User: The target is large ribosomal subunit protein uL29 from Sutterellaceae: MKAKDKDLRAMDMDGLKKELQELLKAQFNLRIQKSHQQLQNTSLIRKTRREIARVRTIMTQKAASK

The starting binder is an antibody Fv: VH: QVQLVQSGAEVKKPGSSVKVSCKASGGLIKYRIISWVRQAPGQGLEWMGWISQLLGALNYAQKFQGRVIITADESSNTAYMELNSLKSEDTAVYYCAKQTWDVDPSENELILEGMDIWGQGTMVTVSS VL: DIVLTQTPLSLPVSLGDQASISCRSSQSLLHSDGNNYLHWYLQKPGQSPKLLIYKASNRASGVPDRFSGSGSGTDFTLKISRVEAEDLGVYFCSQTLSPDSITFGAGTKLELK

The predicted pose of the binder on its target:
Amino acid sequence: MKAKDKDLRAMDMDGLKKELQELLKAQFNLRIQKSHQQLQNTSLIRKTRREIARVRTIMTQKAASK
Amino acid sequence: QVQLVQSGAEVKKPGSSVKVSCKASGGLIKYRIISWVRQAPGQGLEWMGWISQLLGALNYAQKFQGRVIITADESSNTAYMELNSLKSEDTAVYYCAKQTWDVDPSENELILEGMDIWGQGTMVTVSS
Amino acid sequence: DIVLTQTPLSLPVSLGDQASISCRSSQSLLHSDGNNYLHWYLQKPGQSPKLLIYKASNRASGVPDRFSGSGSGTDFTLKISRVEAEDLGVYFCSQTLSPDSITFGAGTKLELK
């Protein structure tokens, strides 16, 4: 199991919301950099999208198990 | 809430290197910007650099360029600062801090704000 | 680099006094978004710095309302309306307008007379 999955699953919903906020902010920044043709590593957009999906999945699973 | 816990004090000889760790709990290092700041005894604060893994961004203060290496390890949720070619002037307490930031829609750069969570500090003493 | 000059360097007070600390920047800290990227920290003896004020006038979480920040451009002030014993220590201003060159003032020591 990846270390970040364990850390995320140990968080309560408020903690997960804070992590999601950081990811959404980063996603917005990367999109601006790409639109200005200044983003050197475009794979960061895909990685951030995957991280957002992972956090949302864990939030859904945590809500369902209650 | 994010907490940052740093490695213990170190005594080093001139010319050697030190690597200070900063482990986060209550939040992920990968999703944040971590700054490193030092304070020589009886002196003020001096910024050394910051890292963001999500943004793929890394900045060093010009004074430390070429001597400092800032990294982060996702699997251990830990940031690191390594300072090479140590001199007696490098004797200081070294802090990691969570650097708050925002998006700058009108500029090509991110906007940094205050450092809102600090580690407890790591004393590094450089002596012969 | 943007130089921050704090005055005074030492500020002796009695408990209950009002205190005022100045930070002057070598260039404007006003961003095009209308905010000033000037922040204040308190370092109590033997402790890490603690964020008090961010973007010139916003109190950080948990900071009592006796602390207030003001100013714009190059001149900034931190005020403490009624000094308490827990407020003693060294106050630093810092700027983040340049994300590649964060700088701090030299500090102002708030101490008892």

Where do they meet?

Reply: The site is mostly helical. Numbering each chain sequentially, heavy-chain CDR-H1 lies against target K4, D7, L8, E19, L23 and E51. CDR-H2 covers target L23, A26, N29 and L30, while CDR-H3 runs along target K25 to N29 and reaches H36 and Q38.

All structures and outcomes here are computed, and none is confirmed by experiment. Each design is built on and compared with the incumbent, the best so far, and its edits carry forward only if it ranks higher.

User: What does heavy-chain L55K do?

Reply: Computed binding goes down sharply. The CDR-H2 leucine rests against target A26, N29 and L30, whereas lysine only grazes N29 and Q33. Nearby contacts shift too, and heavy-chain Y31 loses its hydrogen bond to target E51. A charged tip probably suits this largely nonpolar patch poorly.

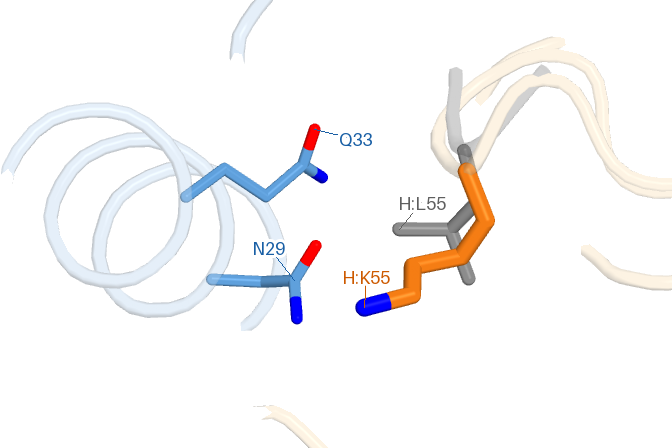
Heavy-chain L55K near target N29 and Q33, with the old binder overlaid on the new pose, the old side chain gray, the new one orange and target residues blue. Only one of the repeated predictions is pictured each time, with dashes for its possible hydrogen bonds; some don't hold up in repeat predictions, and the text doesn't count them.

User: And heavy-chain R32D?

Reply: It ranks far lower, with no reliable pose. The CDR-H1 arginine forms a salt bridge with target E19. Aspartate would put one negative charge near another, likely turning attraction into repulsion.

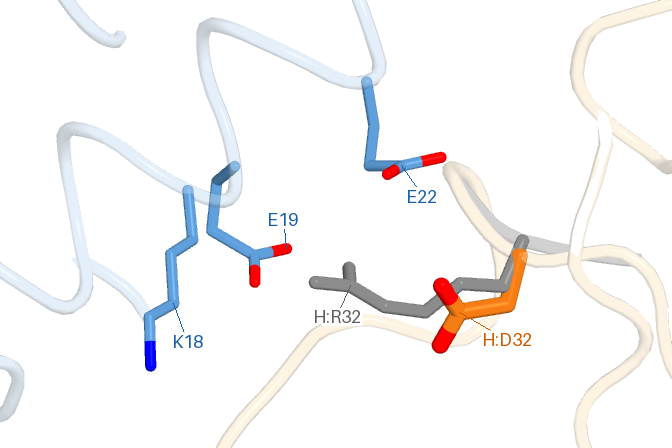
Heavy-chain R32D overlaid on the earlier pose, near target K18, E19 and E22.

User: How about heavy-chain V103A with P105S?

Reply: Computed binding is essentially unchanged, so the incumbent stays. In CDR-H3, alanine keeps valine's contacts with target F28 and N29 but loses K25. Serine lies against target F28, where proline only brushed I32. The two changes may offset each other, or both may matter little.

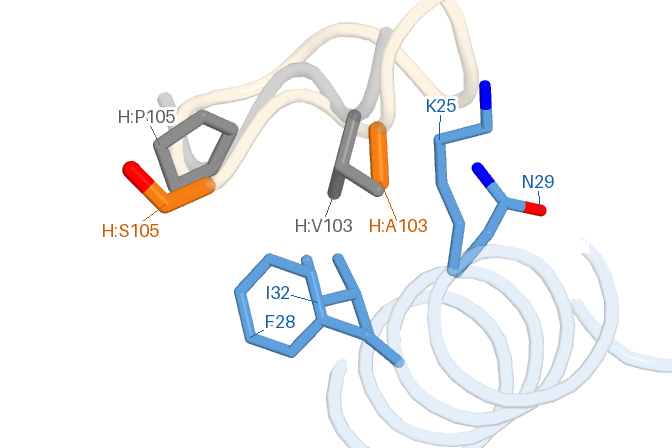
Heavy-chain V103A and P105S with target K25, F28, N29 and I32.

User: What happens with heavy-chain Y31L and P105A?

Reply: The design ranks much lower and has no dependable pose. Tyrosine lies against target E19, L23 and E51 and hydrogen-bonds to E51, which leucine's side chain cannot do. That seems a bigger loss than proline's faint touch on target I32, but the edits are not separated.

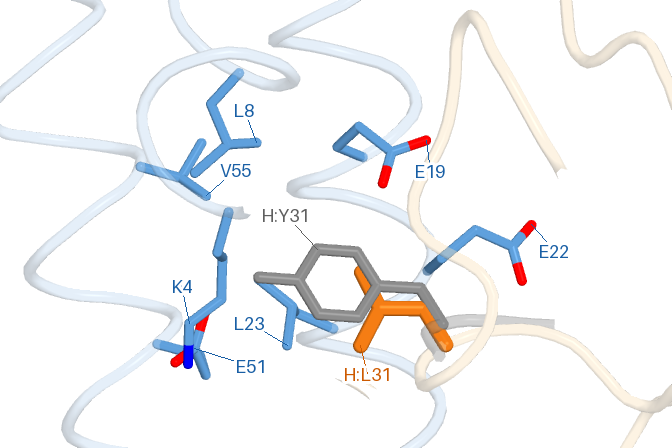
Heavy-chain Y31L among target K4, L8, E19, E22, L23, E51 and V55.

User: Heavy-chain L55A with V103F?

Reply: Computed binding drops steeply, and the pose is uncertain. Alanine offers less surface for target A26, N29 and L30, while phenylalanine may crowd valine's spot by target K25, F28 and N29. Either could be responsible.

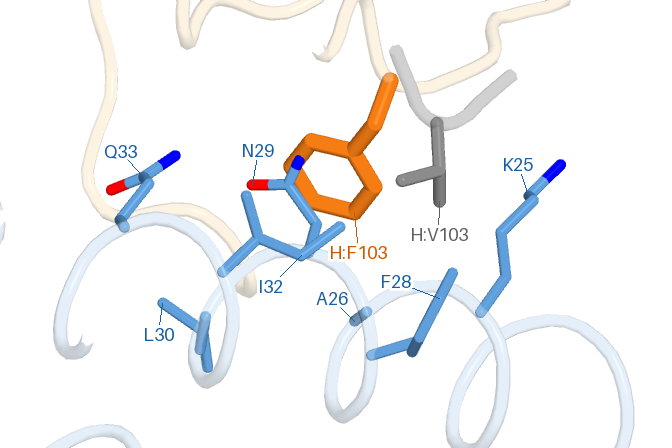
Heavy-chain V103F overlaid on the earlier pose, near target K25, A26, F28, N29, L30, I32 and Q33.

User: What about heavy-chain L55V with V103T?

Reply: This pair ranks lower. Threonine keeps the contacts with target K25, F28 and N29, but the shorter valine at heavy-chain 55 reaches only target A26, giving up N29 and L30. That lost reach is the likelier cause.

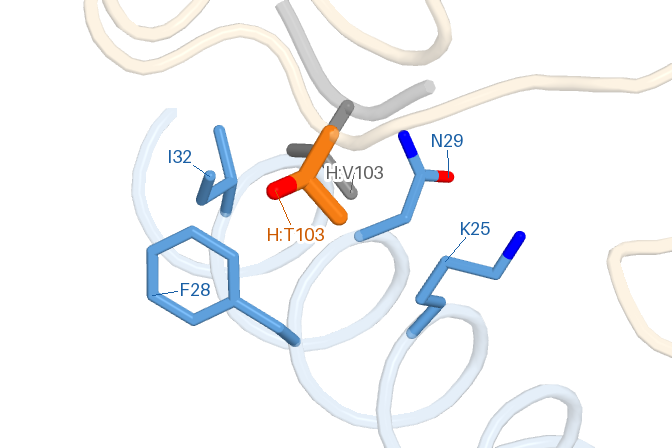
Heavy-chain V103T with target K25, F28, N29 and I32.

User: And heavy-chain V103W alone?

Reply: Computed binding goes down. Tryptophan leaves target K25 and F28 and settles on N29, I32 and Q33, while heavy-chain L55 loses target L30. The ring seems too bulky for valine's place.

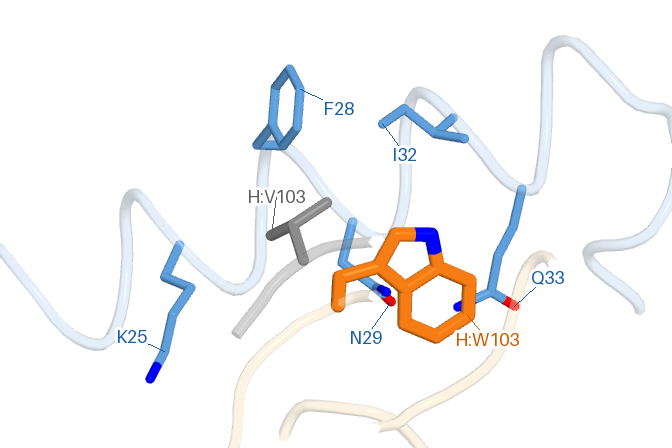
Heavy-chain V103W with target K25, F28, N29, I32 and Q33.

User: How do heavy-chain Y31R and L110Q fare?

Reply: They rank lower than the incumbent. Arginine keeps tyrosine's contact with target L23 and forms salt bridges with E19 and E51, while heavy-chain 110 just skims target N29 either way. However, heavy-chain L54 loses target L23, and heavy-chain L55 loses target L30. The charge pairs may not repay that looser packing.

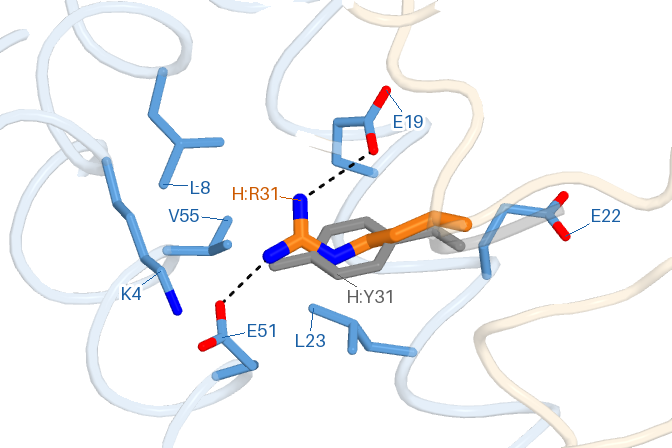
Heavy-chain Y31R among target K4, L8, E19, E22, L23, E51 and V55.

User: What about heavy-chain V103Q with light-chain D100N?

Reply: Computed binding goes up, and this becomes the incumbent. Glutamine trades target K25 for I32, keeps F28 and N29, and adds a hydrogen bond to N29, although heavy-chain N108 loses its bond to target H36. Light-chain 100, in CDR-L3, has no consistent target contact before or after. The new bond is a plausible cause, but both edits carry forward without separate credit.

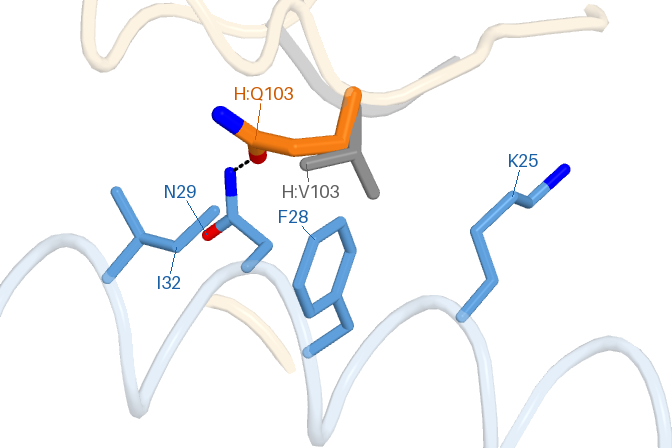
Heavy-chain V103Q with target K25, F28, N29 and I32.

User: Heavy-chain L28F with L110N?

Reply: The design ranks far lower. In CDR-H1, phenylalanine keeps leucine's contacts with target D7, L8 and M11 and its backbone hydrogen bond to E19, and now also presses against E19. Asparagine moves closer to target N29, and heavy-chain K98 gains a salt bridge with target E22. These added contacts do not explain the fall.

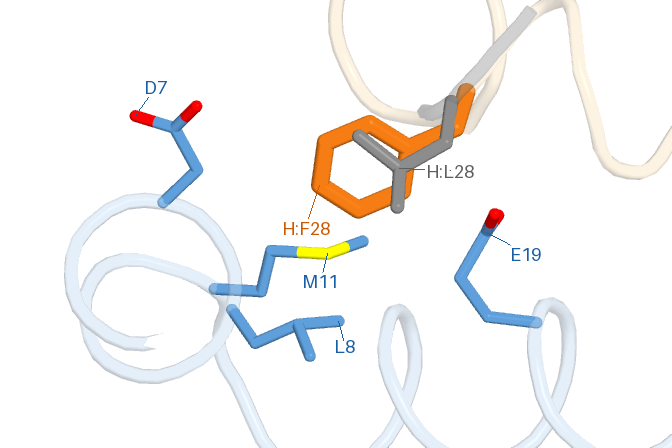
Heavy-chain L28F with target D7, L8, M11 and E19.

User: And heavy-chain G26I with L28S?

Reply: Computed binding goes down heavily, leaving no trustworthy pose. Serine would give up much of leucine's surface against target D7, L8 and M11. Isoleucine replaces a glycine that lightly touches target M11 and E19, and could strain the loop. Their shares are unknown.

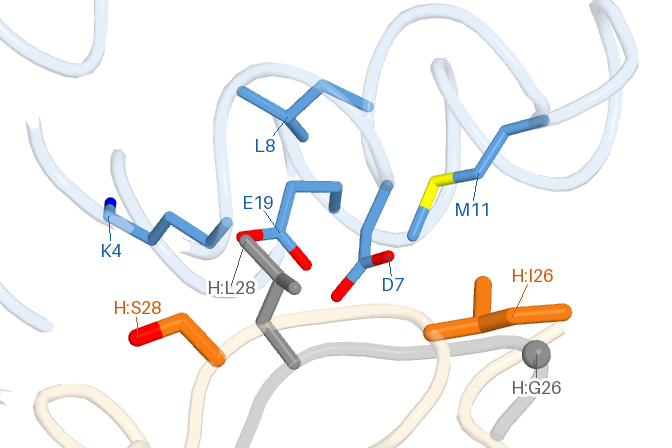
Heavy-chain L28S and G26I with target K4, D7, L8, M11 and E19.

User: What do heavy-chain R32Q and L54H do?

Reply: Together they rank much lower, without a settled pose. Arginine pairs with target E19 and lies against E22, and neutral glutamine cannot make that salt bridge. Histidine puts a polar ring where leucine covers target L23 and A26. Both changes plausibly hurt.

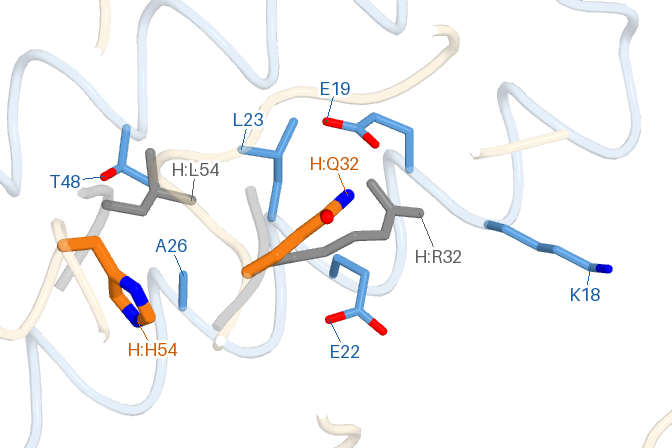
Heavy-chain L54H and R32Q with target K18, E19, E22, L23, A26 and T48.

User: How about heavy-chain Q103T?

Reply: It ranks higher and takes over as the incumbent. Threonine lets go of target I32 but keeps F28, N29 and the hydrogen bond to N29. A shorter, less flexible side chain may hold that bond at lower cost. This also supports suspecting heavy-chain L55V in the earlier pairing with threonine.

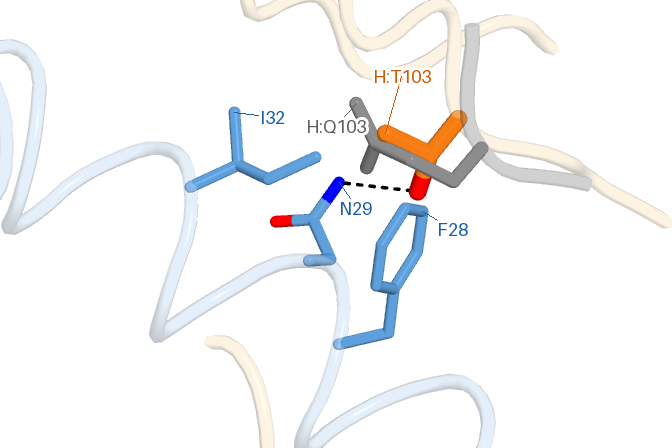
Heavy-chain Q103T with target F28, N29 and I32.

User: Heavy-chain L28R?

Reply: Computed binding goes down. Arginine keeps the contacts with target D7, L8 and E19, adding salt bridges to D7 and E51 and a hydrogen bond to the K4 backbone. But it approaches the like-charged target R54, while heavy-chain Y31 loses target V55 and heavy-chain R32 loses target E22. Repulsion and disturbed neighbors may outweigh the gains.

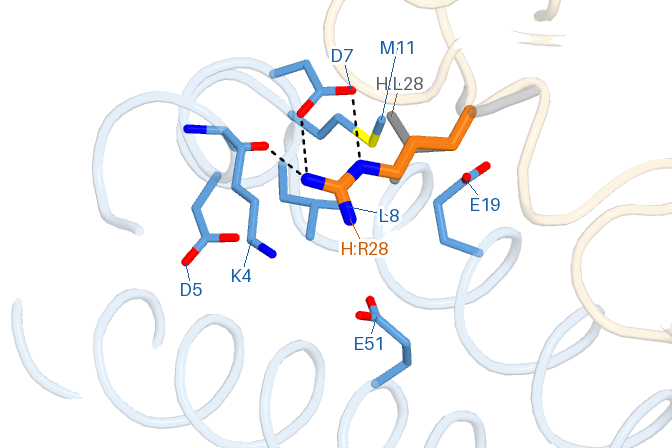
Heavy-chain L28R with target K4, D5, D7, L8, M11, E19 and E51.

User: What happens with heavy-chain G27Q and L55S?

Reply: The pair ranks far lower, and no pose is convincing. Small, polar serine is unlikely to replace leucine against target A26, N29 and L30. Glutamine also adds a side chain where glycine skims target M11 and E19, so either edit could matter.

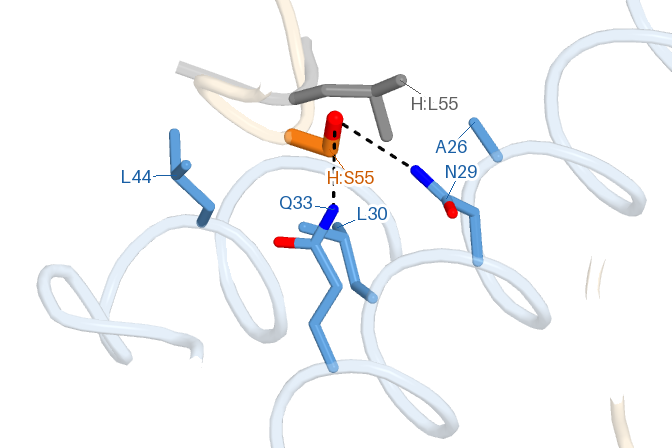
Heavy-chain L55S with target A26, N29, L30, Q33 and L44.

User: And heavy-chain G56F with L110I?

Reply: Down goes computed binding. In CDR-H2, phenylalanine rests on target L44, which glycine only brushed, and heavy-chain 110 still barely reaches target N29. The contacts give no explanation, though the loop may need glycine's flexibility.

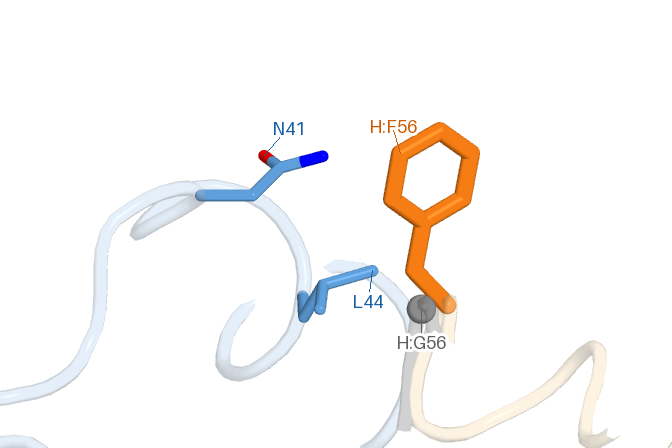
Heavy-chain G56F with target N41 and L44.

User: What does heavy-chain L28F do by itself?

Reply: It ranks lower. Phenylalanine keeps target D7, L8 and the backbone bond to E19, and adds packing against M11 and E19. As with arginine here, heavy-chain Y31 loses target V55, suggesting that a larger side chain unsettles the neighboring tyrosine.

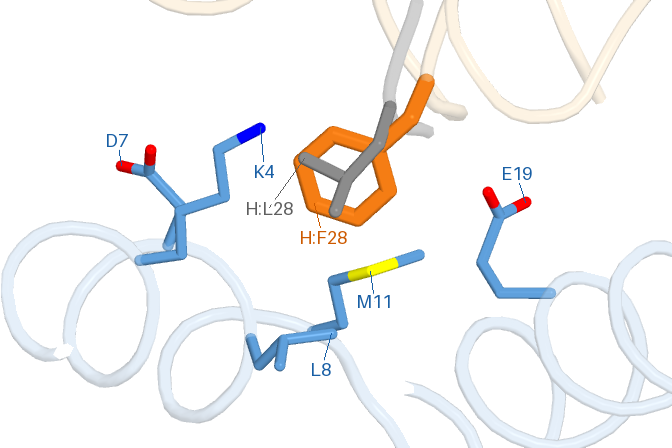
Heavy-chain L28F with target K4, D7, L8, M11 and E19.

User: And heavy-chain G27R?

Reply: Computed binding falls a long way, with no reliable pose. Glycine sits lightly against target M11 and E19. Arginine could in principle pair with E19, but the loop may lack room or need a backbone shape that favors glycine, which would also fit the design containing heavy-chain G27Q.

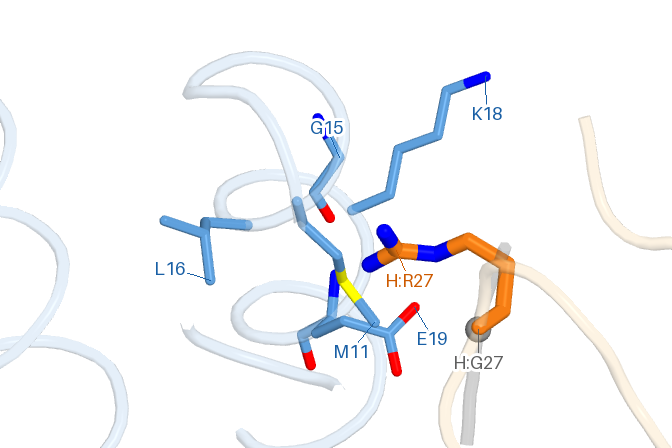
Heavy-chain G27R overlaid on the earlier pose, near target M11, G15, L16, K18 and E19.

User: Which design is best overall?

Reply: The one carrying heavy-chain V103T, reached through glutamine, and light-chain D100N. It ranks far higher than the start and has a confident predicted interface.

Its sequence is: VH: QVQLVQSGAEVKKPGSSVKVSCKASGGLIKYRIISWVRQAPGQGLEWMGWISQLLGALNYAQKFQGRVIITADESSNTAYMELNSLKSEDTAVYYCAKQTWDTDPSENELILEGMDIWGQGTMVTVSS VL: DIVLTQTPLSLPVSLGDQASISCRSSQSLLHSDGNNYLHWYLQKPGQSPKLLIYKASNRASGVPDRFSGSGSGTDFTLKISRVEAEDLGVYFCSQTLSPNSITFGAGTKLELK

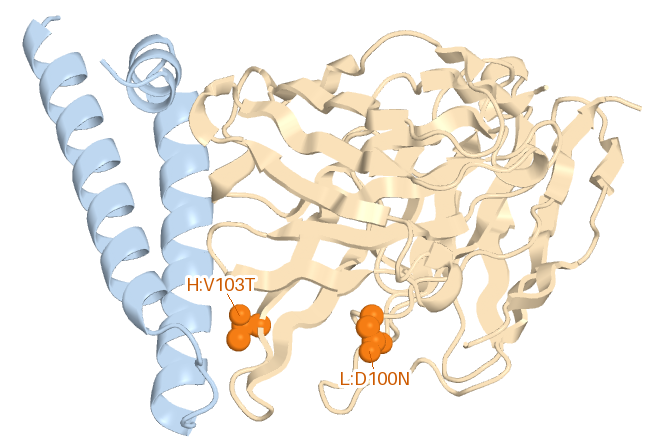
The whole final complex, with the target pale blue, the binder pale orange and side chains that differ from the start as orange spheres.

User: So what does this target want from a binder?

Reply: The predictions favor a heavy-chain interface built on close fit. In CDR-H1, that means heavy-chain L28 against target D7 and L8, heavy-chain Y31 covering target L23 and V55 while hydrogen-bonding to E51, and a positive heavy-chain R32 facing target E19.

In CDR-H2, they favor leucines at heavy-chain 54 and 55 over target L23, A26 and L30, though position 54 is only changed alongside another edit. In CDR-H3, they favor a compact polar residue at heavy-chain 103 that hydrogen-bonds to target N29. Heavy-chain W101 lies against target K25, A26 and N29, but no design tests it.

The predictions argue against an acid at heavy-chain 32, large rings at 28 or 103, shorter or charged residues at 55, and replacing the glycines at 26, 27 and 56, although several of these lessons rest on paired edits. Extra salt bridges or added contact area are best avoided when they come at the expense of the surrounding packing.